Reading a nanobody interface on a putative quinol monooxygenase

The surface this nanobody covers runs from a helical patch, across a loop and onto neighboring strands of a putative quinol monooxygenase from an unclassified Rhizobium. It mixes nonpolar side chains, charged groups and accessible backbone. All structures here are computed, and each change in binding is a structure prediction model's rating of the interface, not a measurement.

Target sequence: MLMVTGTVRLMDGDATAFAADLDSLASAARGRPGNLFFSAEVHDGDVAGFCVVELWRDQPSLSGHLAARDTADFIKRWGEKMIADIRKYDVVNERMLIDRQD

Starting nanobody: DVQLQESGGGLVQAGGSLRLSCAASGSTLTNYDVGWWRQAPGKEREFVARILMNLFTILADSVKGRFTISIDSAENTLALQMNRLKPEDTAVYYCFAGRRREYWGQGTQVTVSS

Predicted structure:
Amino acid sequence: MLMVTGTVRLMDGDATAFAADLDSLASAARGRPGNLFFSAEVHDGDVAGFCVVELWRDQPSLSGHLAARDTADFIKRWGEKMIADIRKYDVVNERMLIDRQD
Amino acid sequence: DVQLQESGGGLVQAGGSLRLSCAASGSTLTNYDVGWWRQAPGKEREFVARILMNLFTILADSVKGRFTISIDSAENTLALQMNRLKPEDTAVYYCFAGRRREYWGQGTQVTVSS
């Protein structure tokens, strides 16, 4: 299972249009094979910056999302001004937040 | 932090080629959204080319088909191959690396004569 998390921000340009396009991409991603979770939310009042959290079943699923036409269109439109600080992590041993002790 | 140093600029005739190089130190370039901007005298700095998330290549419409951007991970360098150069390409070219902060090189002059 892969976790993808970090931030995306717009250096300059139309922050409202960027937010709308990112929301549309997030909606599409949630319907994509192997997506387990996708959230892109405004980062602490920064209208041009977003915190992103994604969970993907496996690398082929993530690769399919990254190769999709809508992802390519988003990158083409915003890539000149966008800065992405996003990292991929292998995650294992999912369990409840609290570990019990005897 | 990353420090960026451009090289490879110079004087070239229209139709010629140049290869710009940007050497990075202090951090690995594949951890950044990287690119090239340029600035002609009396004009604003303008976008030329980027590699985002170590995957997505984006070129300005004015340089598509003529310029190629690449990273050499082993040498930790960003390259811009410039072919079929035009007088309009004359500018100072800046290497860029962005993550939480934006880092710029000091620039290298490219002059394209008619």
């Amino acid at each position: 299972m892969l976790m993808v998390t970090g931030t995306v921000r717009l250096m300059d340009g139309d922050a409202t249009a960027f937010a709308a396009d990112l929301d549309s991409l997030a909606s599409a991603a949630r319907g994509r094979p192997g997506n387990l979770f996708f959230s892109a939310e405004v980062h602490d009042g920064d209208v041009a910056g977003f915190c992103v959290v994604e969970l993907w079943r496996d690398q082929p699923s993530l690769s399919g999302h990254l190769a999709a036409r809508d992802t390519a269109d988003f990158i083409k439109r915003w890539g000149e001004k966008m800065i992405a600080d996003i990292r991929k992590y292998d995650v294992v041993n999912e369990r409840m937040l609290i570990d019990r002790q005897d | 932090d990353v420090q960026l140093q451009e090289s490879g600029g110079g004087l070239v005739q229209a139709g010629g080629s140049l290869r710009l190089s940007c050497a990075a130190s202090g951090s690995t370039l594949t951890n950044y959204d990287v690119g090239w901007w340029r600035q002609a005298p009396g004009k604003e700095r303008e976008f030329v080319a980027r590699i985002l998330m170590n995957l997505f290549t984006i070129l300005a419409d004015s340089v598509k088909g003529r310029f190629t951007i690449s990273i050499d991970s082993a040498e930790n360098t960003l390259a811009l191959q410039m072919n079929r150069l035009k007088p309009e390409d004359t500018a100072v070219y800046y290497c860029f690396a962005g993550r939480r902060r934006e880092y710029w090189g000091q620039g290298t002059q490219v002059t394209v004569s008619s």

Residues are numbered sequentially along each chain, without an antibody numbering scheme. On the target, L66, I75, K76 and G79 lie in helices, M11, E80 and K81 in loops, and R9, M82 through D85, and R87 in strands. Every substitution is in the nanobody. Each variant is built on and compared with the current lead, the best design so far, beginning with the starting sequence.

What does L55I/G98M do? It scores far below the starting design. In CDR2, L55 has no steady contact with the target, while G98 in CDR3 only grazes target I83. The variant yields no reliable binding pose. Methionine may need room that glycine does not, but either substitution could be responsible.

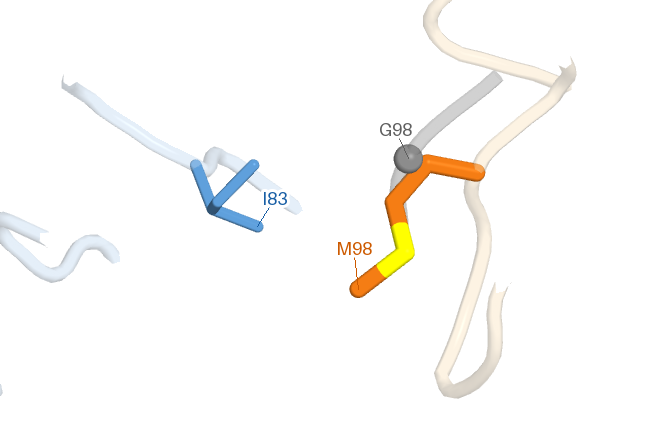
G98M is shown near target I83, with the old side chain in gray, the new one in orange and target residues in blue. Only one of the repeated predictions is pictured each time, with dashes for its possible hydrogen bonds; the text counts only contacts that most of the models share.

How does N31D fare? Predicted affinity is essentially unchanged, and the starting design stays. This CDR1 position hydrogen-bonds through its backbone to target R87. Aspartate keeps that bond and adds a salt bridge to the same arginine. An added charge pair need not bring a net gain, perhaps because water already satisfies both partners.

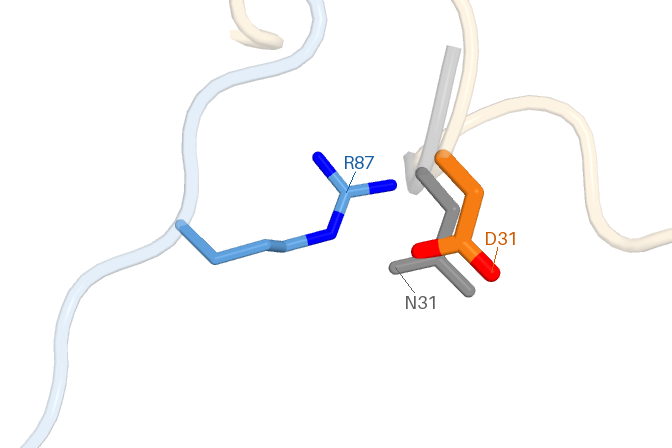
N31D is shown beside target R87.

What follows from R50I/F56W, both in CDR2? The pair is expected to reduce affinity sharply. R50 hydrogen-bonds to the backbone of target G79, E80 and M82 and packs against E80, while F56 rests on target I75. The model cannot place the variant with confidence. Isoleucine's side chain cannot donate hydrogen bonds, a plausible cause, though the larger ring at 56 may contribute.

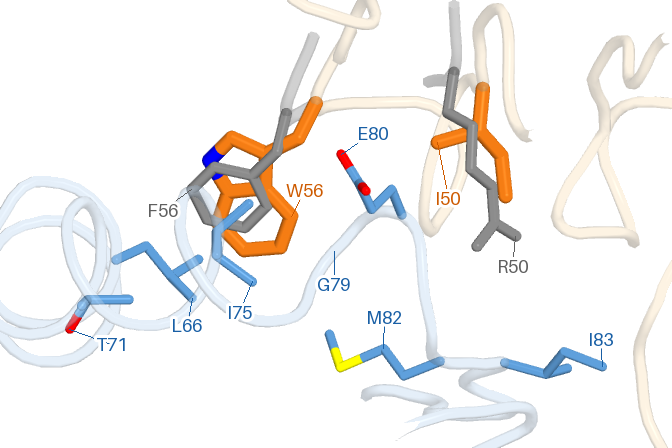
R50I and F56W are shown with target L66, T71, I75, G79, E80, M82 and I83.

Where does N31D/M53Y land? It scores far below the current lead. N31 supplies the backbone bond to target R87, and M53 in CDR2 lies against target A84; after the change, no dependable pose emerges. Since N31D alone is neutral, suspicion falls on the tyrosine, whose rigid ring may not fit where a flexible methionine does.

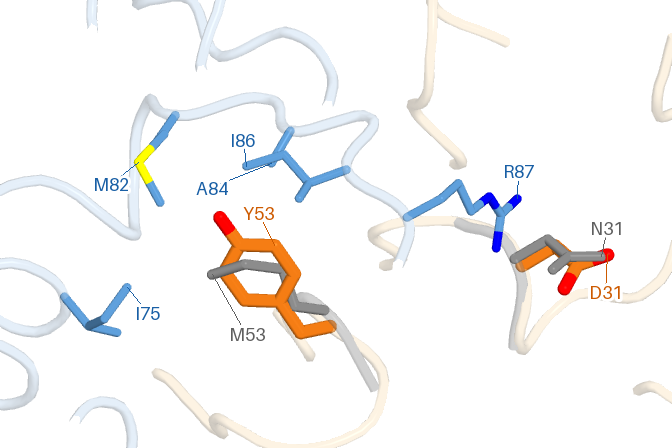
M53Y and N31D are shown with target I75, M82, A84, I86 and R87.

And M53W/I58A? A large drop in affinity is predicted. The substitutions enlarge the side chain on target A84 and shorten CDR2's I58, which packs against target I75 and G79. The resulting pose is too uncertain to read. This again suggests that a ring is unwelcome at 53, although lost packing at 58 could also matter.

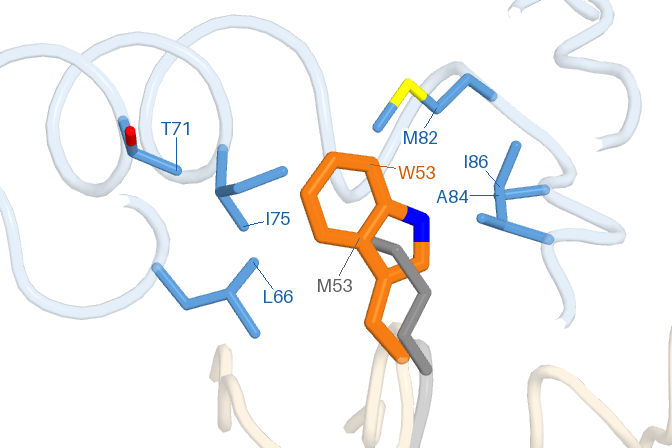
M53W is shown with target L66, T71, I75, M82, A84 and I86.

What happens with D33L? The variant scores far below the current lead. D33 in CDR1 packs on target A84 and hydrogen-bonds to its backbone, whereas the leucine variant has no convincing pose. Leucine is similar in shape but nonpolar, so this spot appears to need the chemistry of the carboxylate.

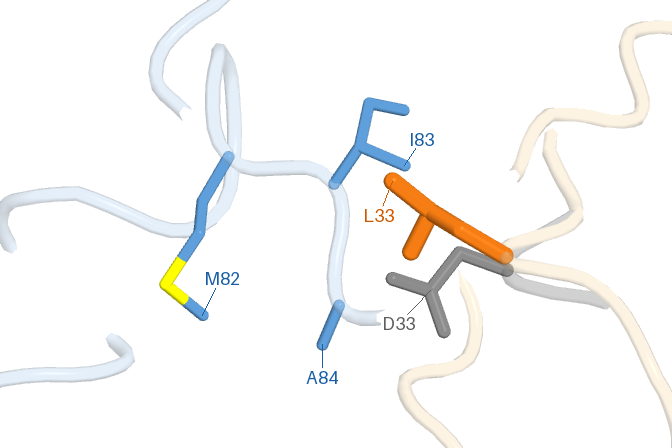
D33L, laid onto the earlier design's pose, is shown with target M82, I83 and A84.

How does N31D/R100K compare? It is expected to enhance affinity, and becomes the current lead. D31 retains the backbone bond to target R87, though the salt bridge is absent in this model. In CDR3, K100 keeps the salt bridge that arginine makes with target D85 and gains a backbone hydrogen bond to target R9. That bond may help, but R100K is not tested alone, so the gain belongs to the pair.

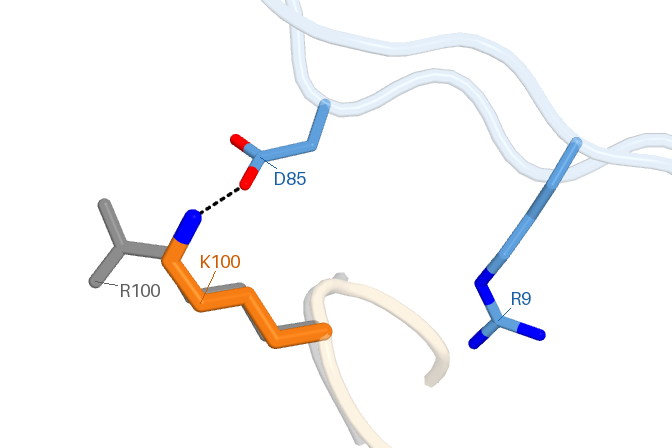
R100K is shown with target R9 and D85.

What is the effect of I58V? It scores above the current lead and is carried forward. Isoleucine packs against target I75 and G79; valine, one carbon shorter, only brushes I75, G79 and E80. The contacts do not explain the gain, though a slightly smaller side chain may let its neighbors settle against the helix.

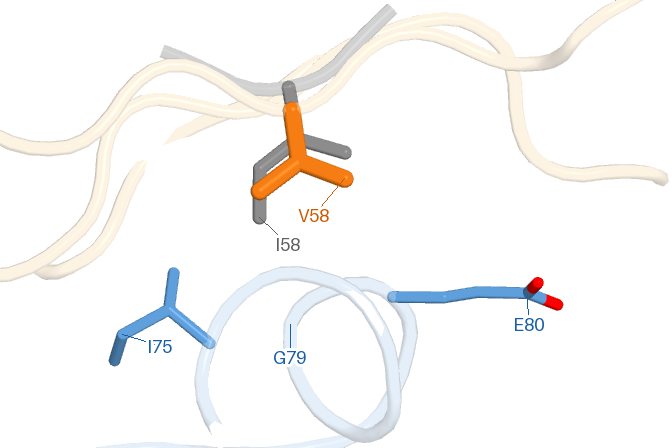
I58V is shown with target I75, G79 and E80.

What comes of L52S/R99Q? Predicted affinity falls steeply. L52 in CDR2 packs on target G79 and M82, while serine makes only glancing contact with M82 and A84. R99 in CDR3 has a salt bridge to target D85 and a backbone bond to target R9. Glutamine still packs on D85 but loses both, along with an unfavorable approach to the positive charge of target R87. The nanobody's R50 also stops packing on target E80. Relieving the repulsion seems not to repay these losses, which cannot be separated here.

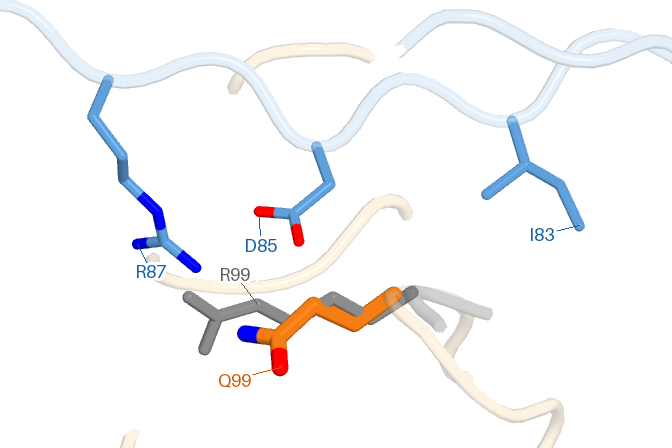
R99Q is shown with target I83, D85 and R87.

How does the model rate R50Y/G98L? It scores far below the current lead. R50's bonds to the target backbone and G98's light touch on target I83 give way to an unresolved pose. Tyrosine cannot reproduce arginine's spread of hydrogen-bond donors, and leucine may crowd I83; either could account for the result.

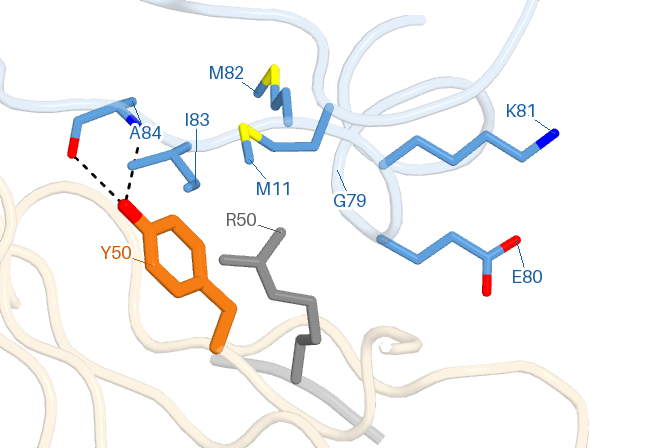
R50Y is shown with target M11, G79, E80, K81, M82, I83 and A84.

What about R50Y/R99Y? This pair is expected to reduce affinity greatly. It removes both the arginine that binds the target backbone around E80 and the one that pairs with target D85, and no trustworthy pose remains. Aromatic rings appear to be poor stand-ins for at least one of these charged donors.

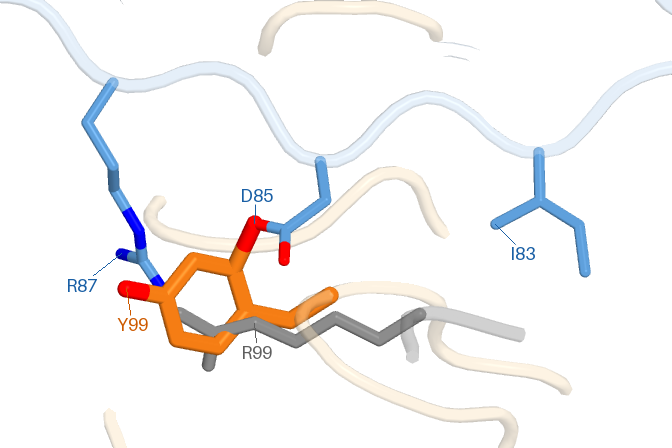
R99Y is shown with target I83, D85 and R87.

Where does D33I/F56L fall? It scores far below the current lead. In the lead, D33 bonds to the backbone of target A84, and F56 packs on target L66 as well as I75. The variant cannot be docked with any certainty. The result echoes D33L, so losing the carboxylate may be enough, whatever leucine does at 56.

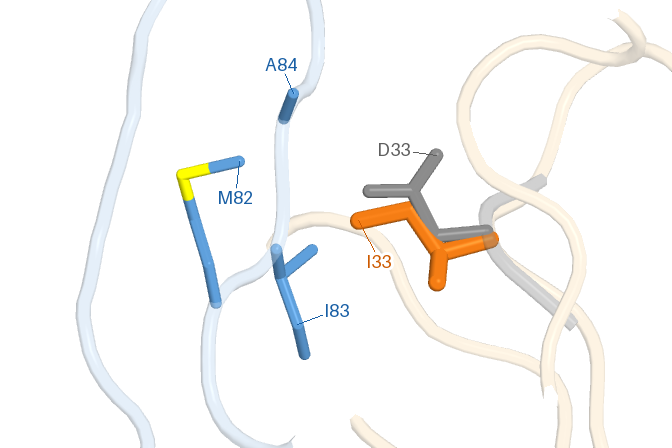
D33I, laid onto the earlier design's pose, is shown with target M82, I83 and A84.

What does D33N do? It is expected to reduce affinity by a large margin. Asparagine keeps the hydrogen bond and packing at target A84 and adds packing on I83. Elsewhere, the nanobody's L55 and F56 gain contacts with target L66 and T71, respectively. However, D31 loses its backbone bond to target R87, W37 leaves target M11, and E102 leaves target I83. With leucine and isoleucine also scoring poorly, the likely lesson is that the negative charge itself helps hold the interface in register.

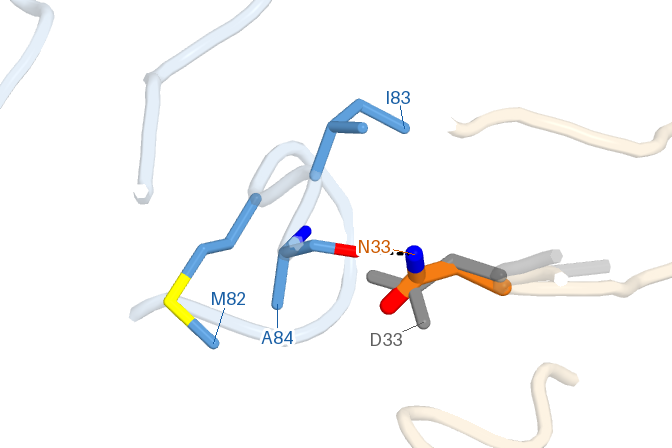
D33N is shown with target M82, I83 and A84.

How does L55A/R101G fare? It scores above the current lead and takes its place. Position 55 has no steady target contact before or after, and CDR3 position 101 only skims target R9 in both. The nanobody's E102 gains packing on R9, while its R50 loses the bond to the backbone of target E80. Removing a positive charge near R9, or freeing the loop with glycine, might help, but neither substitution is isolated.

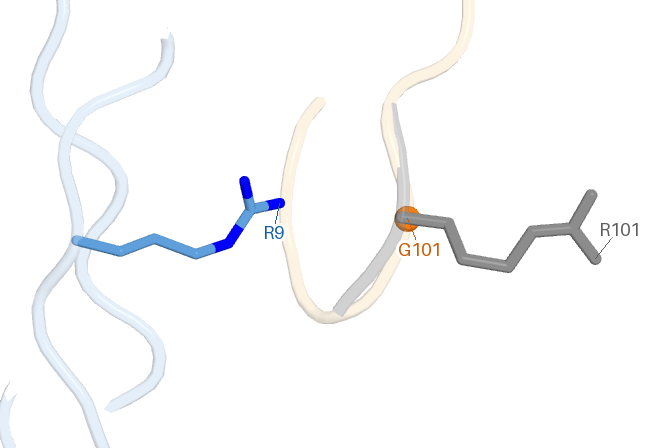
R101G is shown beside target R9.

What is the outcome of F56Q? A large loss of affinity is predicted. Phenylalanine covers target L66 and I75, and with glutamine the model finds no pose it can support. As a single substitution, this is direct evidence that position 56 matters, probably because a polar amide is a poor partner for that nonpolar patch.

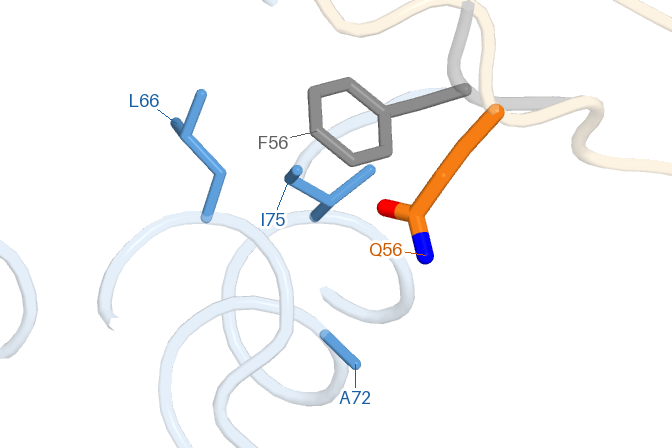
F56Q, laid onto the earlier design's pose, is shown with target L66, A72 and I75.

And D31L/F56W? The variant scores below the current lead, a clear but less severe decline. Leucine keeps the backbone bond to target R87 but loses the salt bridge that D31 makes in this lead. Tryptophan packs on target L66 and I75, as phenylalanine does. The cost could come from a nonpolar group beside R87, from the bulkier ring, or from both.

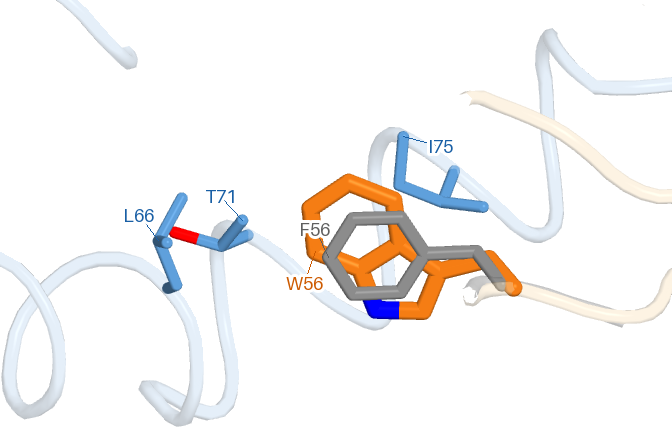
F56W is shown with target L66, T71 and I75.

What does T57I/K100R change? It scores about level with the current lead, which is retained. Neither threonine nor isoleucine at CDR2 position 57 holds a steady target contact. R100 makes the same salt bridge to target D85 and backbone bond to target R9 as K100. Either positive side chain seems to serve, which cautions against crediting lysine alone for the earlier gain.

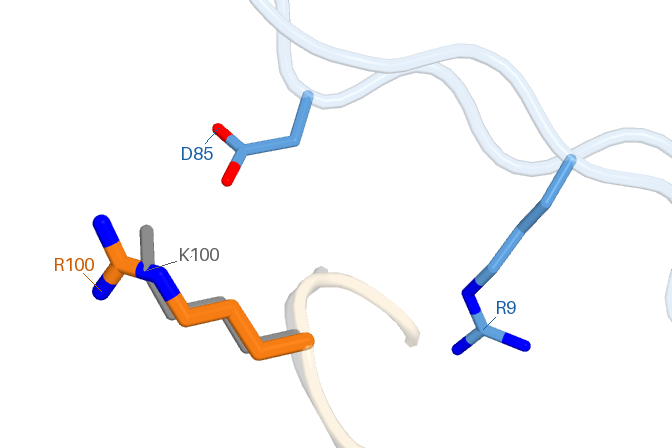
K100R is shown with target R9 and D85.

How does F56L/F96G compare? It is expected to reduce affinity substantially. Leucine at 56 still reaches target I75 but no longer L66. In CDR3, F96 packs on target M11 and I83, and glycine gives up both. The nanobody's R99 also loses its backbone bond to target R9. Two nonpolar patches lose cover at once, and their shares of the cost are unknown.

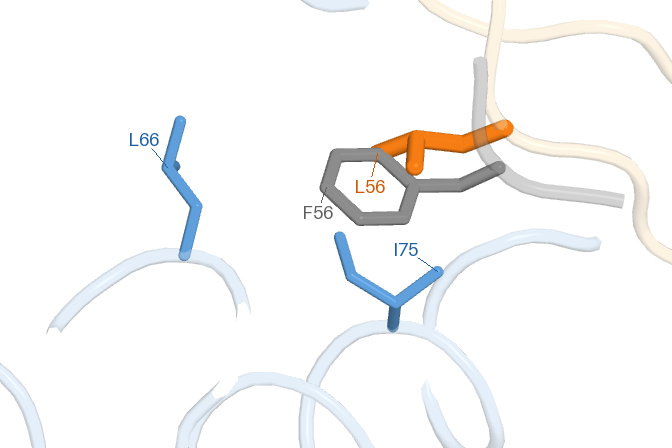
F56L is shown with target L66 and I75.

What results from V58Y/F96V? It scores far below the current lead. V58 sits lightly against target I75, K76, G79 and E80, and F96 covers target M11 and I83; the variant has no credible pose. Tyrosine may be too large beside the helix, valine may be too short to replace the ring, or both.

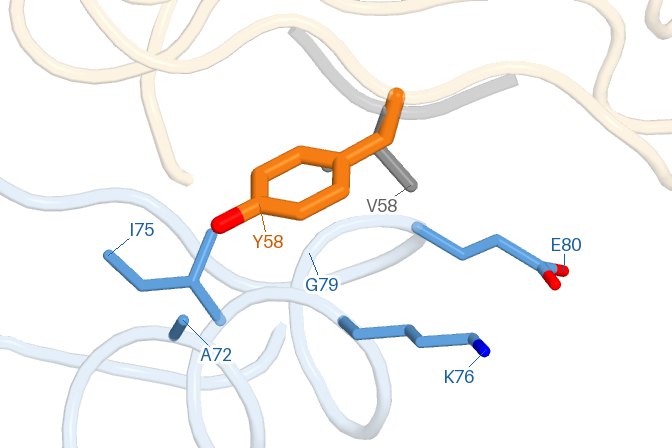
V58Y, laid onto the earlier design's pose, is shown with target A72, I75, K76, G79 and E80.

The best design overall carries N31D/L55A/I58V/R100K/R101G. It scores far above the starting nanobody, and its interface is predicted with confidence.

Final nanobody: DVQLQESGGGLVQAGGSLRLSCAASGSTLTDYDVGWWRQAPGKEREFVARILMNAFTVLADSVKGRFTISIDSAENTLALQMNRLKPEDTAVYYCFAGRKGEYWGQGTQVTVSS

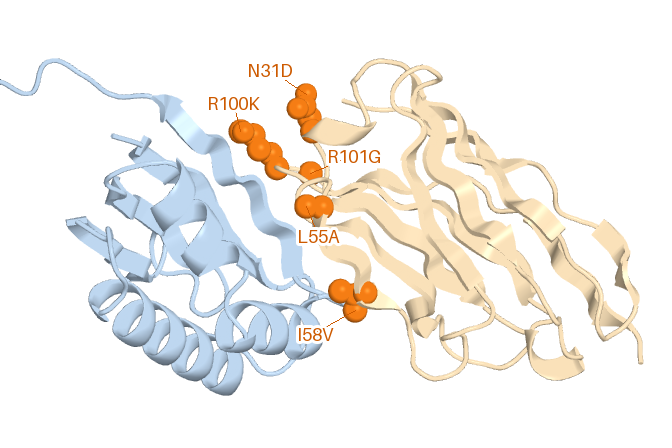
The final complex shows the target in pale blue, the nanobody in pale orange and the side chains that differ from the start as orange spheres.

What does this target want from a binder? The predictions most clearly favor aspartate at nanobody position 33, against the backbone of target A84, and a large nonpolar ring at 56, preferably phenylalanine, over target L66 and I75. They also favor valine over isoleucine at 58, beside the helix. On evidence from paired substitutions, they favor keeping R50 against the target backbone at G79 and M82, L52 on target G79, the flexible M53 on target A84, and F96 over target M11 and I83.

Along the strands, the favored designs match charges: nanobody R99 and a lysine or arginine at 100 face target D85, E102 faces target R9, and D31 faces target R87, although that aspartate brings no predicted gain alone. The small A55 and G101 are favored as a pair. The predictions argue against neutralizing position 33 or putting glutamine at 56 and, less directly, against replacing R50 or R99, shrinking 52 or 96, or adding bulk at 53, 58 or 98.